# Redesigning a nanobody against a clostridial sigma-70 region 2 protein

The target is the RNA polymerase sigma-70 region 2 domain-containing protein from a Clostridiaceae bacterium.

Target sequence: MNEREGQLLKMARNGNVKAFEELTAPHQRIVYNYLLLNCADEYEACRLSQDVFVRVFEMLISDAVDGDLFTCIYRTADEVRRQKAGASRMIS

Starting nanobody: QVQLQESGGGLVQAGGSLRLSCAASGSLSFLRLVGWYRQAPGKQREFVAISGFFFTTYAGSVKGRFTISRDNAKNTVYLQMNSLEPEDTAVYYCNVERLDKSYWGQGTQVTVSA

Predicted complex (target, then binder):
Amino acid sequence: MNEREGQLLKMARNGNVKAFEELTAPHQRIVYNYLLLNCADEYEACRLSQDVFVRVFEMLISDAVDGDLFTCIYRTADEVRRQKAGASRMIS
Amino acid sequence: QVQLQESGGGLVQAGGSLRLSCAASGSLSFLRLVGWYRQAPGKQREFVAISGFFFTTYAGSVKGRFTISRDNAKNTVYLQMNSLEPEDTAVYYCNVERLDKSYWGQGTQVTVSA
């Protein structure tokens, strides 16, 4: 993690949403595309992707991120994907 | 805790334009998913546009004609509606969402005459 990323992380941990947005920007499209594979349309993928980053931000400001932030992002995306698959099987 | 108030609706001829505004009583940020939905008489409320972190998506029927935007400094969400058609006639609702918390405005009527 370079010096700029370290400063953005410190700001984001203190609740700075713009710092969090800038820090996570390289990962946002990757998460969206990952989730889109399991979604009916872009509307659903957009909503689930938003949910991933909100969950990660909430964990970050609550000092609940265990280990690397970027690993936490992808783990959370996979959790959201799995919850969607489970919810689909519970219908009918 | 977020109160939303829409404005800018009205009567317009087909082919015309309207700009809807939605004033929020609380702080807007990219953590809040903002959106516009509409409901025509006898139909279910349908998604029109949503905007979040880095992406915006539109219902197929409005893509290319409508543009959602927001000004977080003014806590305001906009919907620019161009090339309006009679089928766009509906009550338009502003929505702000974070996780499972969703807030709605009272709606503003848009009527597009032939």
């Amino acid at each position: 993690m370079n010096e700029r990323e370290g400063q953005l992380l410190k700001m984001a941990r203190n609740g700075n949403v713009k710092a969090f947005e800038e820090l996570t920007a390289p990962h946002q499209r990757i998460v969206y595309n990952y989730l889109l594979l399991n979604c009916a349309d872009e509307y659903e993928a957009c909503r689930l992707s938003q949910d991933v980053f909100v969950r990660v931000f909430e964990m970050l400001i609550s000092d609940a991120v265990d280990g690397d932030l970027f690993t936490c992002i992808y783990r959370t995306a996979d959790e959201v994907r799995r919850q969607k698959a489970g919810a689909s099987r519970m219908i009918s | 805790q977020v109160q939303l108030q829409e404005s800018g609706g009205g009567l317009v001829q087909a082919g015309g334009s309207l700009r809807l505004s939605c004033a929020a009583s609380g702080s807007l940020s990219f953590l809040r998913l903002v959106g516009w939905y509409r409901q025509a008489p006898g139909k279910q409320r349908e998604f029109v546009a949503i905007s979040g972190f880095f992406f915006t998506t539109y219902a197929g029927s409005v893509k290319g004609r409508f543009t959602i935007s927001r000004d977080n400094a003014k806590n305001t969400v906009y919907l620019q509606m161009n090339s309006l058609e009679p089928e766009d006639t509906a009550v338009y609702y502003c929505n702000v969402e974070r996780l499972d918390k969703s807030y709605w405005g009272q709606g503003t009527q848009v009527t597009v005459s032939a």

Structures and changes in binding alike come from a structure prediction model, not from laboratory measurement. Residue numbers simply count along each chain as shown.

## F55R

In CDR2, F55R is computed to be favorable, so R55 joins the parent sequence. The binder's F55 rests against target Y32 and C46. R55 keeps both contacts and adds a hydrogen bond to Y32. Arginine probably suits the spot because its long side chain can pack and offer a polar group at once.

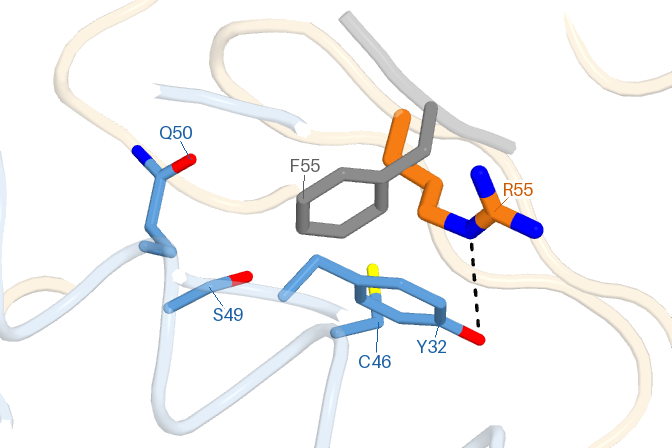
Close-up of F55R, with the old side chain gray, the new one orange, and target residues Y32, C46, S49 and Q50 blue. Only one of the repeated predictions is pictured each time, with dashes for its possible hydrogen bonds; the text counts only contacts that most of the models share.

## L31W + T57E + E97A

This variant changes one residue in each CDR, and it ranks far worse than the parent sequence, which stays in place. In the parent, the binder's L31 packs among target V17, V54 and F57, T57 lies against E42, and E97 forms a salt bridge with R47 while sitting near D51. With the swaps, the model no longer settles on a reliable placement. T57E may contribute, since it brings a negative charge towards target E42, but the three effects cannot be separated.

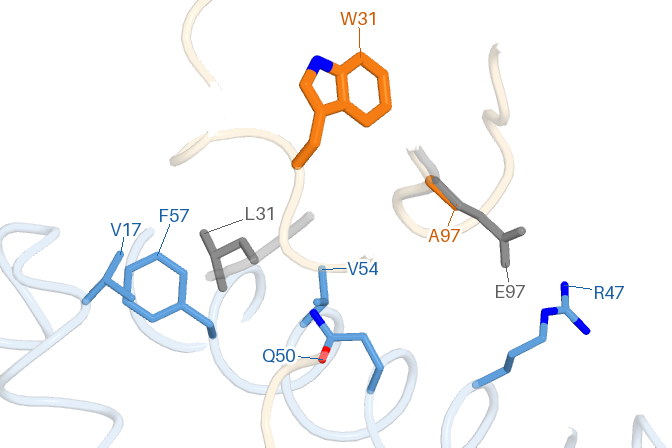
Close-up of L31W and E97A, laid onto the earlier design's pose, with target residues V17, R47, Q50, V54 and F57.

## L33F + F53L + T57I + L99M

By the model, this variant is much less likely to bind, and the parent sequence is kept. The binder's L33 (CDR1) packs on target R47 and Q50. F53 (CDR2) sits against F20, E21, Q28 and the target's own F53, and L99 (CDR3) touches D51 and V54. None of these contacts can be traced with confidence in the variant. All four new side chains are hydrophobic, so altered size and shape are likelier culprits than lost greasiness.

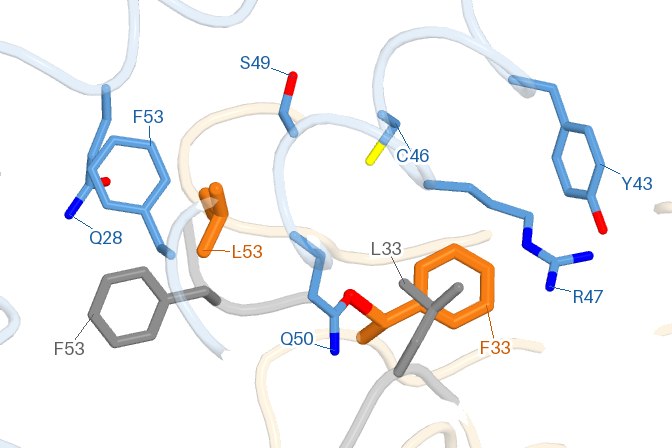
Close-up of F53L and L33F, with target residues Q28, Y43, C46, R47, S49, Q50 and F53.

## G52P + F54V + R55Y

Three CDR2 swaps together are computed to be strongly unfavorable, and the parent sequence stands. The binder's G52 hardly meets the target, whereas P52 packs on C46 and Q50. V54 keeps only Q28 of the neighbors F54 had, losing Y32, S49 and target F53. Y55 hydrogen-bonds to R29 instead of Y32 and leaves C46. Contacts are both won and lost, and they do not show which swap does the damage.

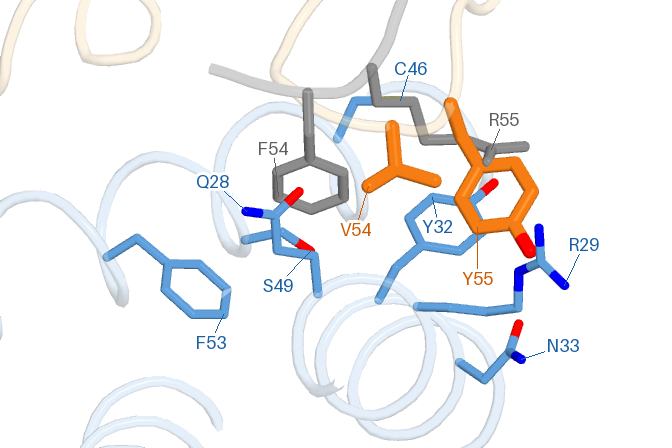
Close-up of R55Y and F54V, with target residues Q28, R29, Y32, N33, C46, S49 and F53.

## G52L + F54Y + R55N

The same three positions change again here, and the variant ranks far worse; nothing is carried forward. L52 gains packing on target C46, S49 and Q50. Y54, however, is left with only a slight contact with R29, and N55 trades its hydrogen bond to Y32 for one to R29 while letting go of C46. The backbone hydrogen bond from the binder's F53 to Q50 also disappears. New contacts at position 52 evidently do not guarantee a better prediction, though the list does not explain the size of the drop.

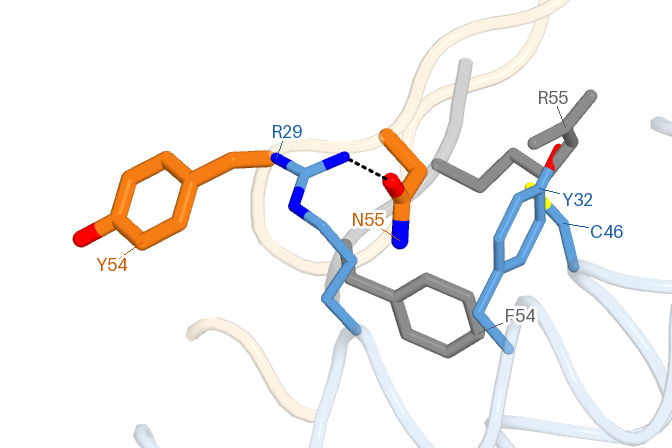
Close-up of F54Y and R55N, with the old binder laid onto the new pose and target residues R29, Y32 and C46.

## L33G + I50W + F53N + L99F

This variant is far less likely to bind, by the model, and the parent sequence remains. It alters the binder's L33, its I50 (CDR2, packed on target Y43 and C46), its F53 and its L99. No dependable arrangement comes out of the prediction. One plausible contributor is L33G, because glycine has no side chain with which to cover R47 and Q50. With four swaps made together, that stays a suspicion.

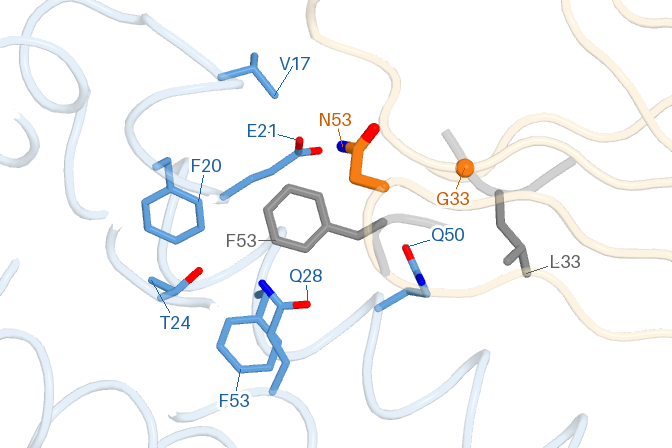
Close-up of F53N and L33G, with target residues V17, F20, E21, T24, Q28, Q50 and F53.

## L31W + F54L + R55V + L99Y

Ranking far worse, this set of swaps also leaves the parent sequence unchanged. The binder's L31 nestles against target V17, V54 and F57, and its backbone hydrogen-bonds to Q50. F54, R55 and L99 supply further packing around it. The modelled complex loses its definition once all four change. Tryptophan is much bulkier than leucine and may not fit among those three target side chains, although its partners could be equally responsible.

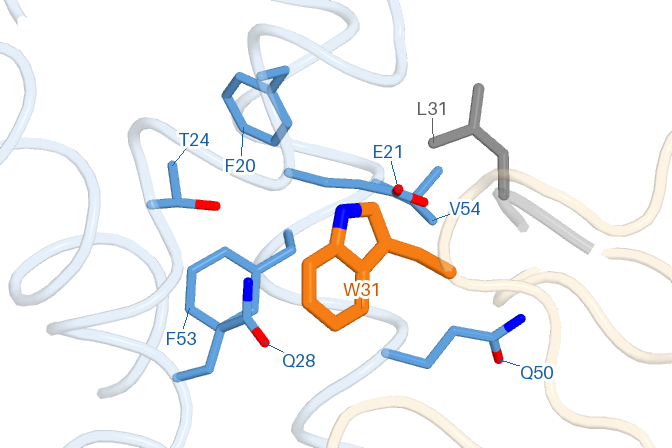
Close-up of L31W, with target residues F20, E21, T24, Q28, Q50, F53 and V54.

## G52L

Made alone, this CDR2 swap is computed to be strongly unfavorable, so G52 is retained. The glycine has only a marginal contact with target Q50, yet the model cannot place the leucine variant reliably. Here the effect belongs to a single swap. The likely reason is size: leucine puts bulk where the parent sequence has no side chain at all.

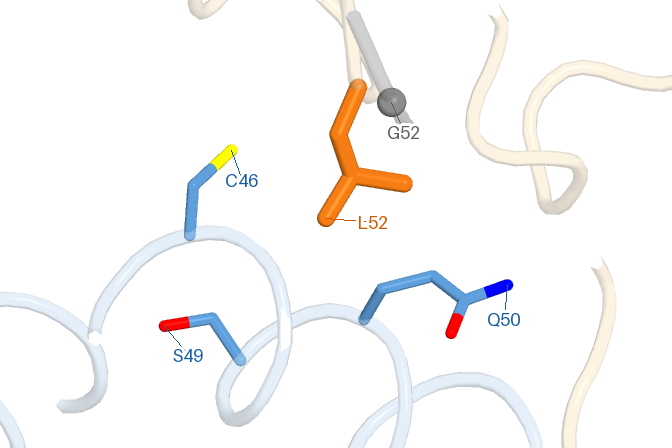
Close-up of G52L, with target residues C46, S49 and Q50.

## R55L + T57A + R98H

This variant ranks worse, though not drastically so, and the parent sequence is kept. L55 still packs on target Y32 and C46 but lacks arginine's hydrogen bond to Y32. A57 stays against E42, much as T57 does. In CDR3, the binder's R98 packs on V54 and forms a salt bridge with E58, while H98 only grazes both. Histidine is smaller than arginine and less reliably charged, so a weaker partnership with E58 may explain part of the loss.

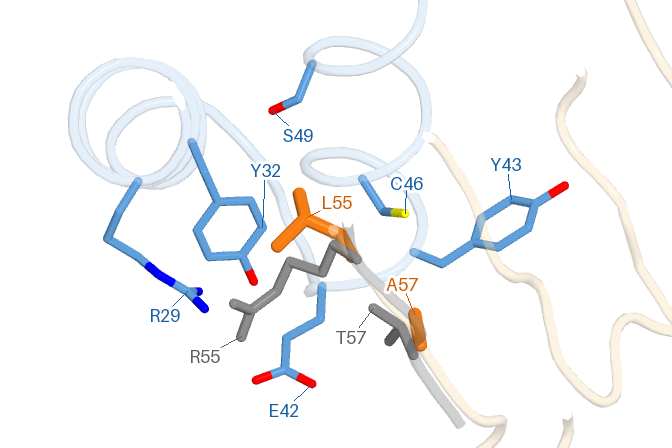
Close-up of R55L and T57A, with target residues R29, Y32, E42, Y43, C46 and S49.

## L31S + F54Q + T57Y

The model finds this variant much less likely to bind, and the parent sequence goes on unchanged. L31 and F54 are hydrophobic residues of the binder that pack on the target, and both become polar; T57, beside target E42, becomes a large aromatic. No trustworthy pose results. Serine is small and polar, probably a poor match for V17, V54 and F57, but the other swaps may matter as much.

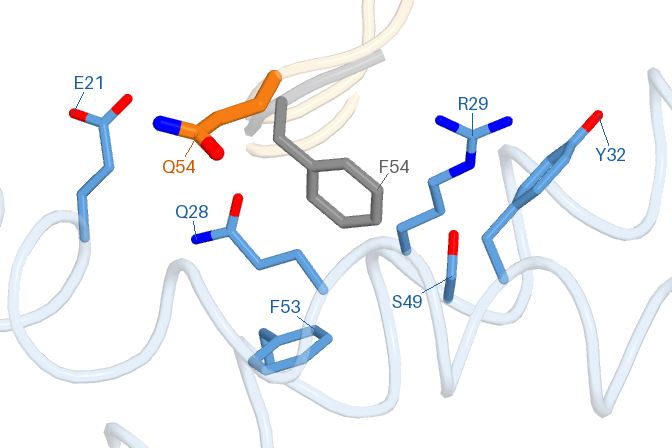
Close-up of F54Q, laid onto the earlier design's pose, with target residues E21, Q28, R29, Y32, S49 and F53.

## F30Q + I50V + G52S + R55L

One CDR1 swap and three in CDR2 give a variant that ranks far worse, leaving the parent sequence as it is. The binder's F30 contributes a backbone hydrogen bond to target Q50, and I50 packs on Y43 and C46. The prediction for the variant is too uncertain to say what replaces them. Valine is slightly smaller than isoleucine and may fill the space by Y43 and C46 less well, but nothing isolates that swap.

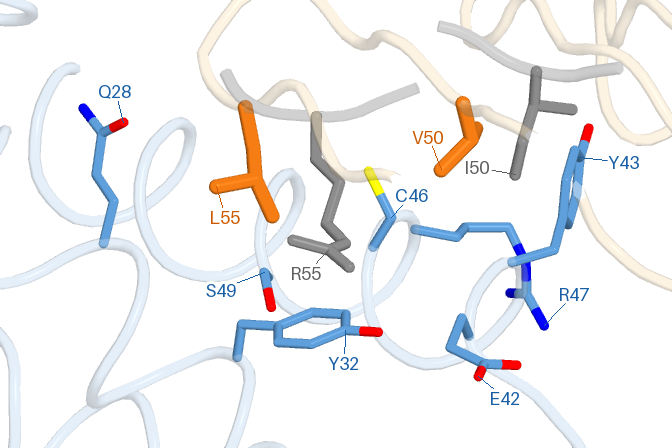
Close-up of R55L and I50V, with target residues Q28, Y32, E42, Y43, C46, R47 and S49.

## F30P + E97R + R98Y

This combination of one CDR1 and two CDR3 swaps is computed to be favorable, and all three enter the parent sequence. P30 gives up F30's backbone hydrogen bond to target Q50 but packs on V17. R97 replaces a salt bridge with R47 by packing on that same residue, despite the matching charges. Y98 loses arginine's salt bridge with E58, yet packs on V54 and E58 and hydrogen-bonds to E58. Tyrosine's mix of aromatic ring and hydroxyl may suit this pair of neighbors, but the gain belongs to the set.

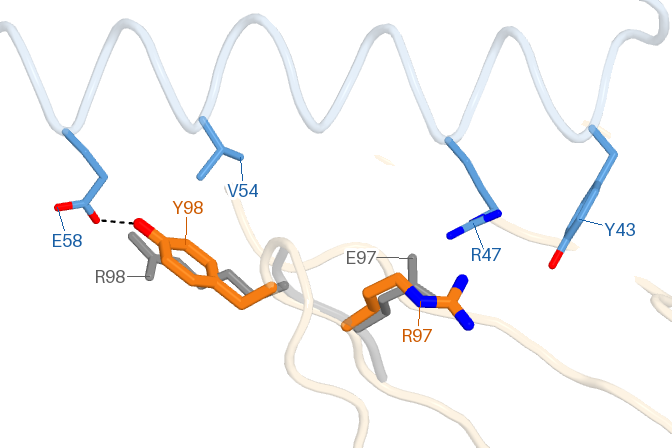
Close-up of R98Y and E97R, with target residues Y43, R47, V54 and E58.

## L33P + F53N + Y98F + L99M

Against the updated parent sequence, this variant ranks far worse and is not adopted. The binder's F53 now packs on target E21, Q50 and F53, with a backbone hydrogen bond to Q50; L33, Y98 and L99 hold their own places nearby. The model loses confidence in all of it. Asparagine, smaller and polar, is probably a poor stand-in for a phenylalanine packed on another phenylalanine, though three other swaps share the blame.

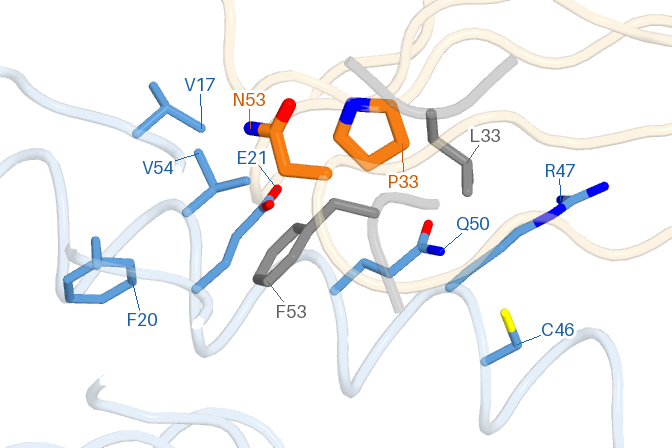
Close-up of F53N and L33P, with target residues V17, F20, E21, C46, R47, Q50 and V54.

## R55I

On its own, this CDR2 swap leaves the ranking essentially level, and the parent sequence keeps R55. By this stage the binder's arginine packs on target Y32 and C46 without the earlier hydrogen bond, and isoleucine packs on the same two residues. Hydrophobic contact probably counts for more here than the positive charge.

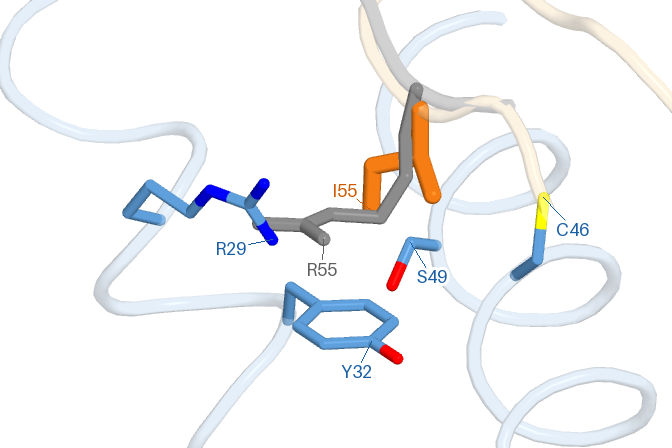
Close-up of R55I, with target residues R29, Y32, C46 and S49.

## S29A + F53Y + Y98F

Small as these changes look, together they are computed to be strongly unfavorable, and the parent sequence is retained. S29 (CDR1) only brushes target V17. F53Y adds a hydroxyl to a ring packed on the target, while Y98F removes one that hydrogen-bonds to E58. The interface is no longer predicted with confidence. Losing that polar contact may hurt, but the variant cannot tell it apart from the effect of F53Y.

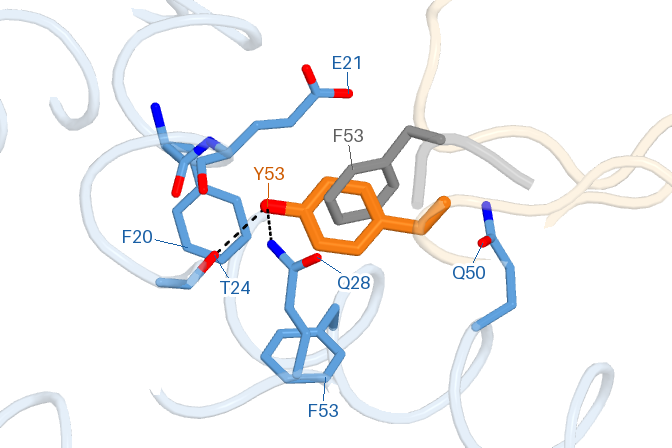
Close-up of F53Y, with target residues F20, E21, T24, Q28, Q50 and F53.

## G52S + R55H + L99N

This variant is far less likely to bind, by the model, and the parent sequence holds. Two of its swaps look helpful on paper: S52 packs on target Q50, and H55 hydrogen-bonds to R29 and Y32 while still packing on Y32 and C46. In CDR3, N99 loses D51 and retains only a faint contact with V54. Polar asparagine is likely a worse neighbor for V54 than leucine, which may outweigh the gains.

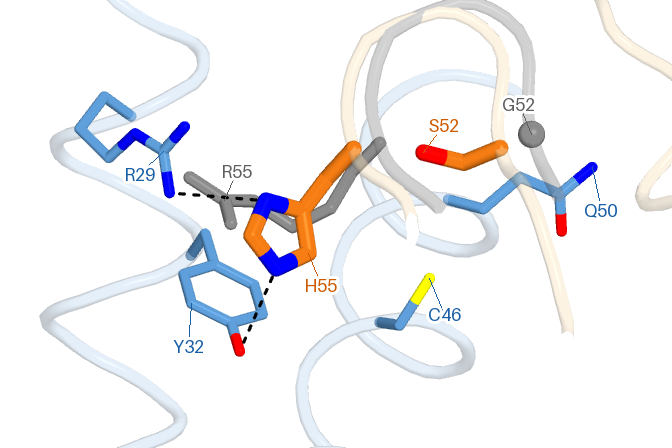
Close-up of R55H and G52S, with target residues R29, Y32, C46 and Q50.

## R32Y

This single CDR1 swap makes no real difference to the ranking, and R32 stays in the parent sequence. Both the arginine and the tyrosine have only a marginal contact with target Q50. With so little at stake in the interface, the change in charge and aromaticity probably has nothing to act on.

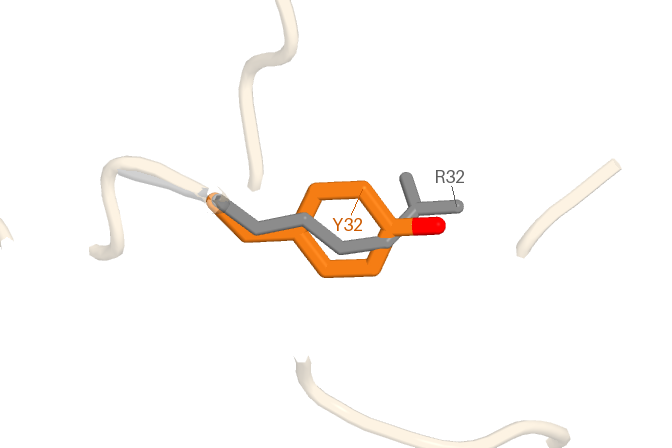
Close-up of R32Y, where no target residue is close enough to be drawn.

## G52L + F54E + R55I + T57V

Four CDR2 swaps together rank better, and all are carried into the parent sequence. L52 packs on target S49 and Q50. E54 abandons F54's packing on Q28, S49 and F53; its backbone hydrogen-bonds to R29, while its side chain sits near the like-charged E21. I55 keeps Y32 but not C46. V57 holds E42 and adds Y32 and C46, perhaps because valine is more hydrophobic than threonine. The contacts do not explain why E54 is tolerated, and the gain cannot be assigned to any one swap.

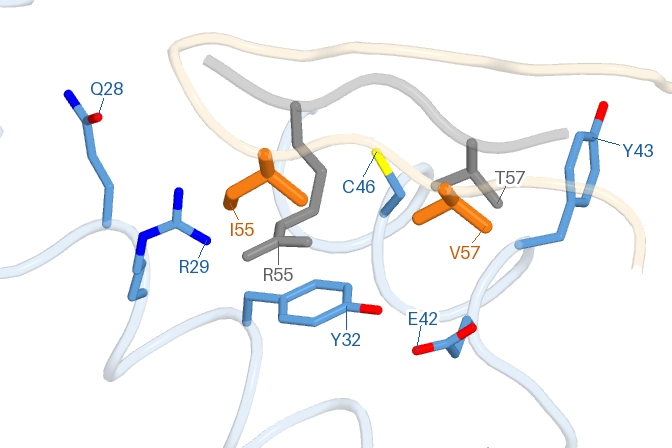
Close-up of T57V and R55I, with target residues Q28, R29, Y32, E42, Y43 and C46.

## F53D + I55Q + L99G + S102E

This variant ranks worse, and the parent sequence is unchanged. The binder moves to a different pose, so contacts cannot be matched one to one. D53 and G99 have no lasting contact with the target, Q55 packs on I30 and hydrogen-bonds to N33, and E102 forms a salt bridge with R75. Replacing an aromatic ring with a small, charged aspartate probably weakens the original placement, but L99G may do so too.

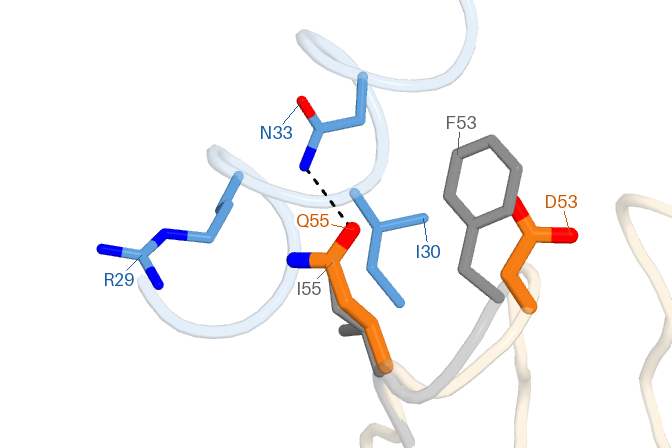
Close-up of I55Q and F53D, with the old binder laid onto the new pose and target residues R29, I30 and N33.

## The best design

The best-ranked design is the one carrying F30P + G52L + F54E + F55I + T57V + E97R + R98Y relative to the start. It is computed to be far more favorable than the starting nanobody, with a confidently predicted interface.

Final nanobody: QVQLQESGGGLVQAGGSLRLSCAASGSLSPLRLVGWYRQAPGKQREFVAISLFEITVYAGSVKGRFTISRDNAKNTVYLQMNSLEPEDTAVYYCNVRYLDKSYWGQGTQVTVSA

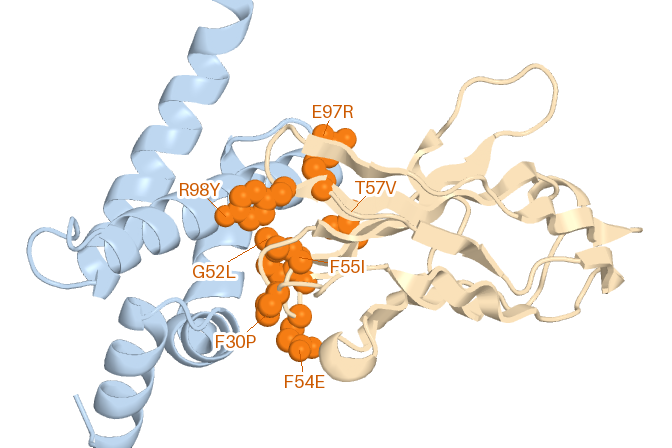
The whole final complex, with the target pale blue, the binder pale orange, and the side chains that differ from the start shown as orange spheres.

## What this target wants from a binder

The predictions favor a mostly hydrophobic binder surface. In the final model, L31 packs among target V17, F53, V54 and F57, L33 covers C46, R47 and Q50, I50 meets Y43 and C46, and L99 lies against D51 and V54. Every variant that changes one of these four ranks worse, usually by a wide margin. Each was changed only alongside other residues, so keeping them is prudent rather than proven. The same holds for the binder's F53, where leucine, asparagine, tyrosine and aspartate all appear in losing sets; an aromatic ring without added polarity is the safest choice.

Position 55 is more forgiving. Arginine improves on phenylalanine in the starting design, and isoleucine later matches arginine, so a side chain that can pack on Y32 seems to be the main need. At 57, beside E42, valine belongs to a favorable set, while glutamate risks repulsion. At 98, tyrosine can serve both V54 and E58, though its benefit was never isolated. Proline at 30 and arginine at 97 carry the same caveat.

Position 52 teaches caution. Leucine there is strongly unfavorable alone in an earlier parent sequence, yet part of a favorable set later, so its value depends on its surroundings. Glutamate at 54 is likewise supported only within that set. R32 hardly matters, at least when exchanged for tyrosine.

The predictions therefore favor preserving the hydrophobic core, adjusting its edges, and avoiding polar or oversized replacements at its center. An extra contact on its own is a weak promise: several variants gain contacts and still rank far worse.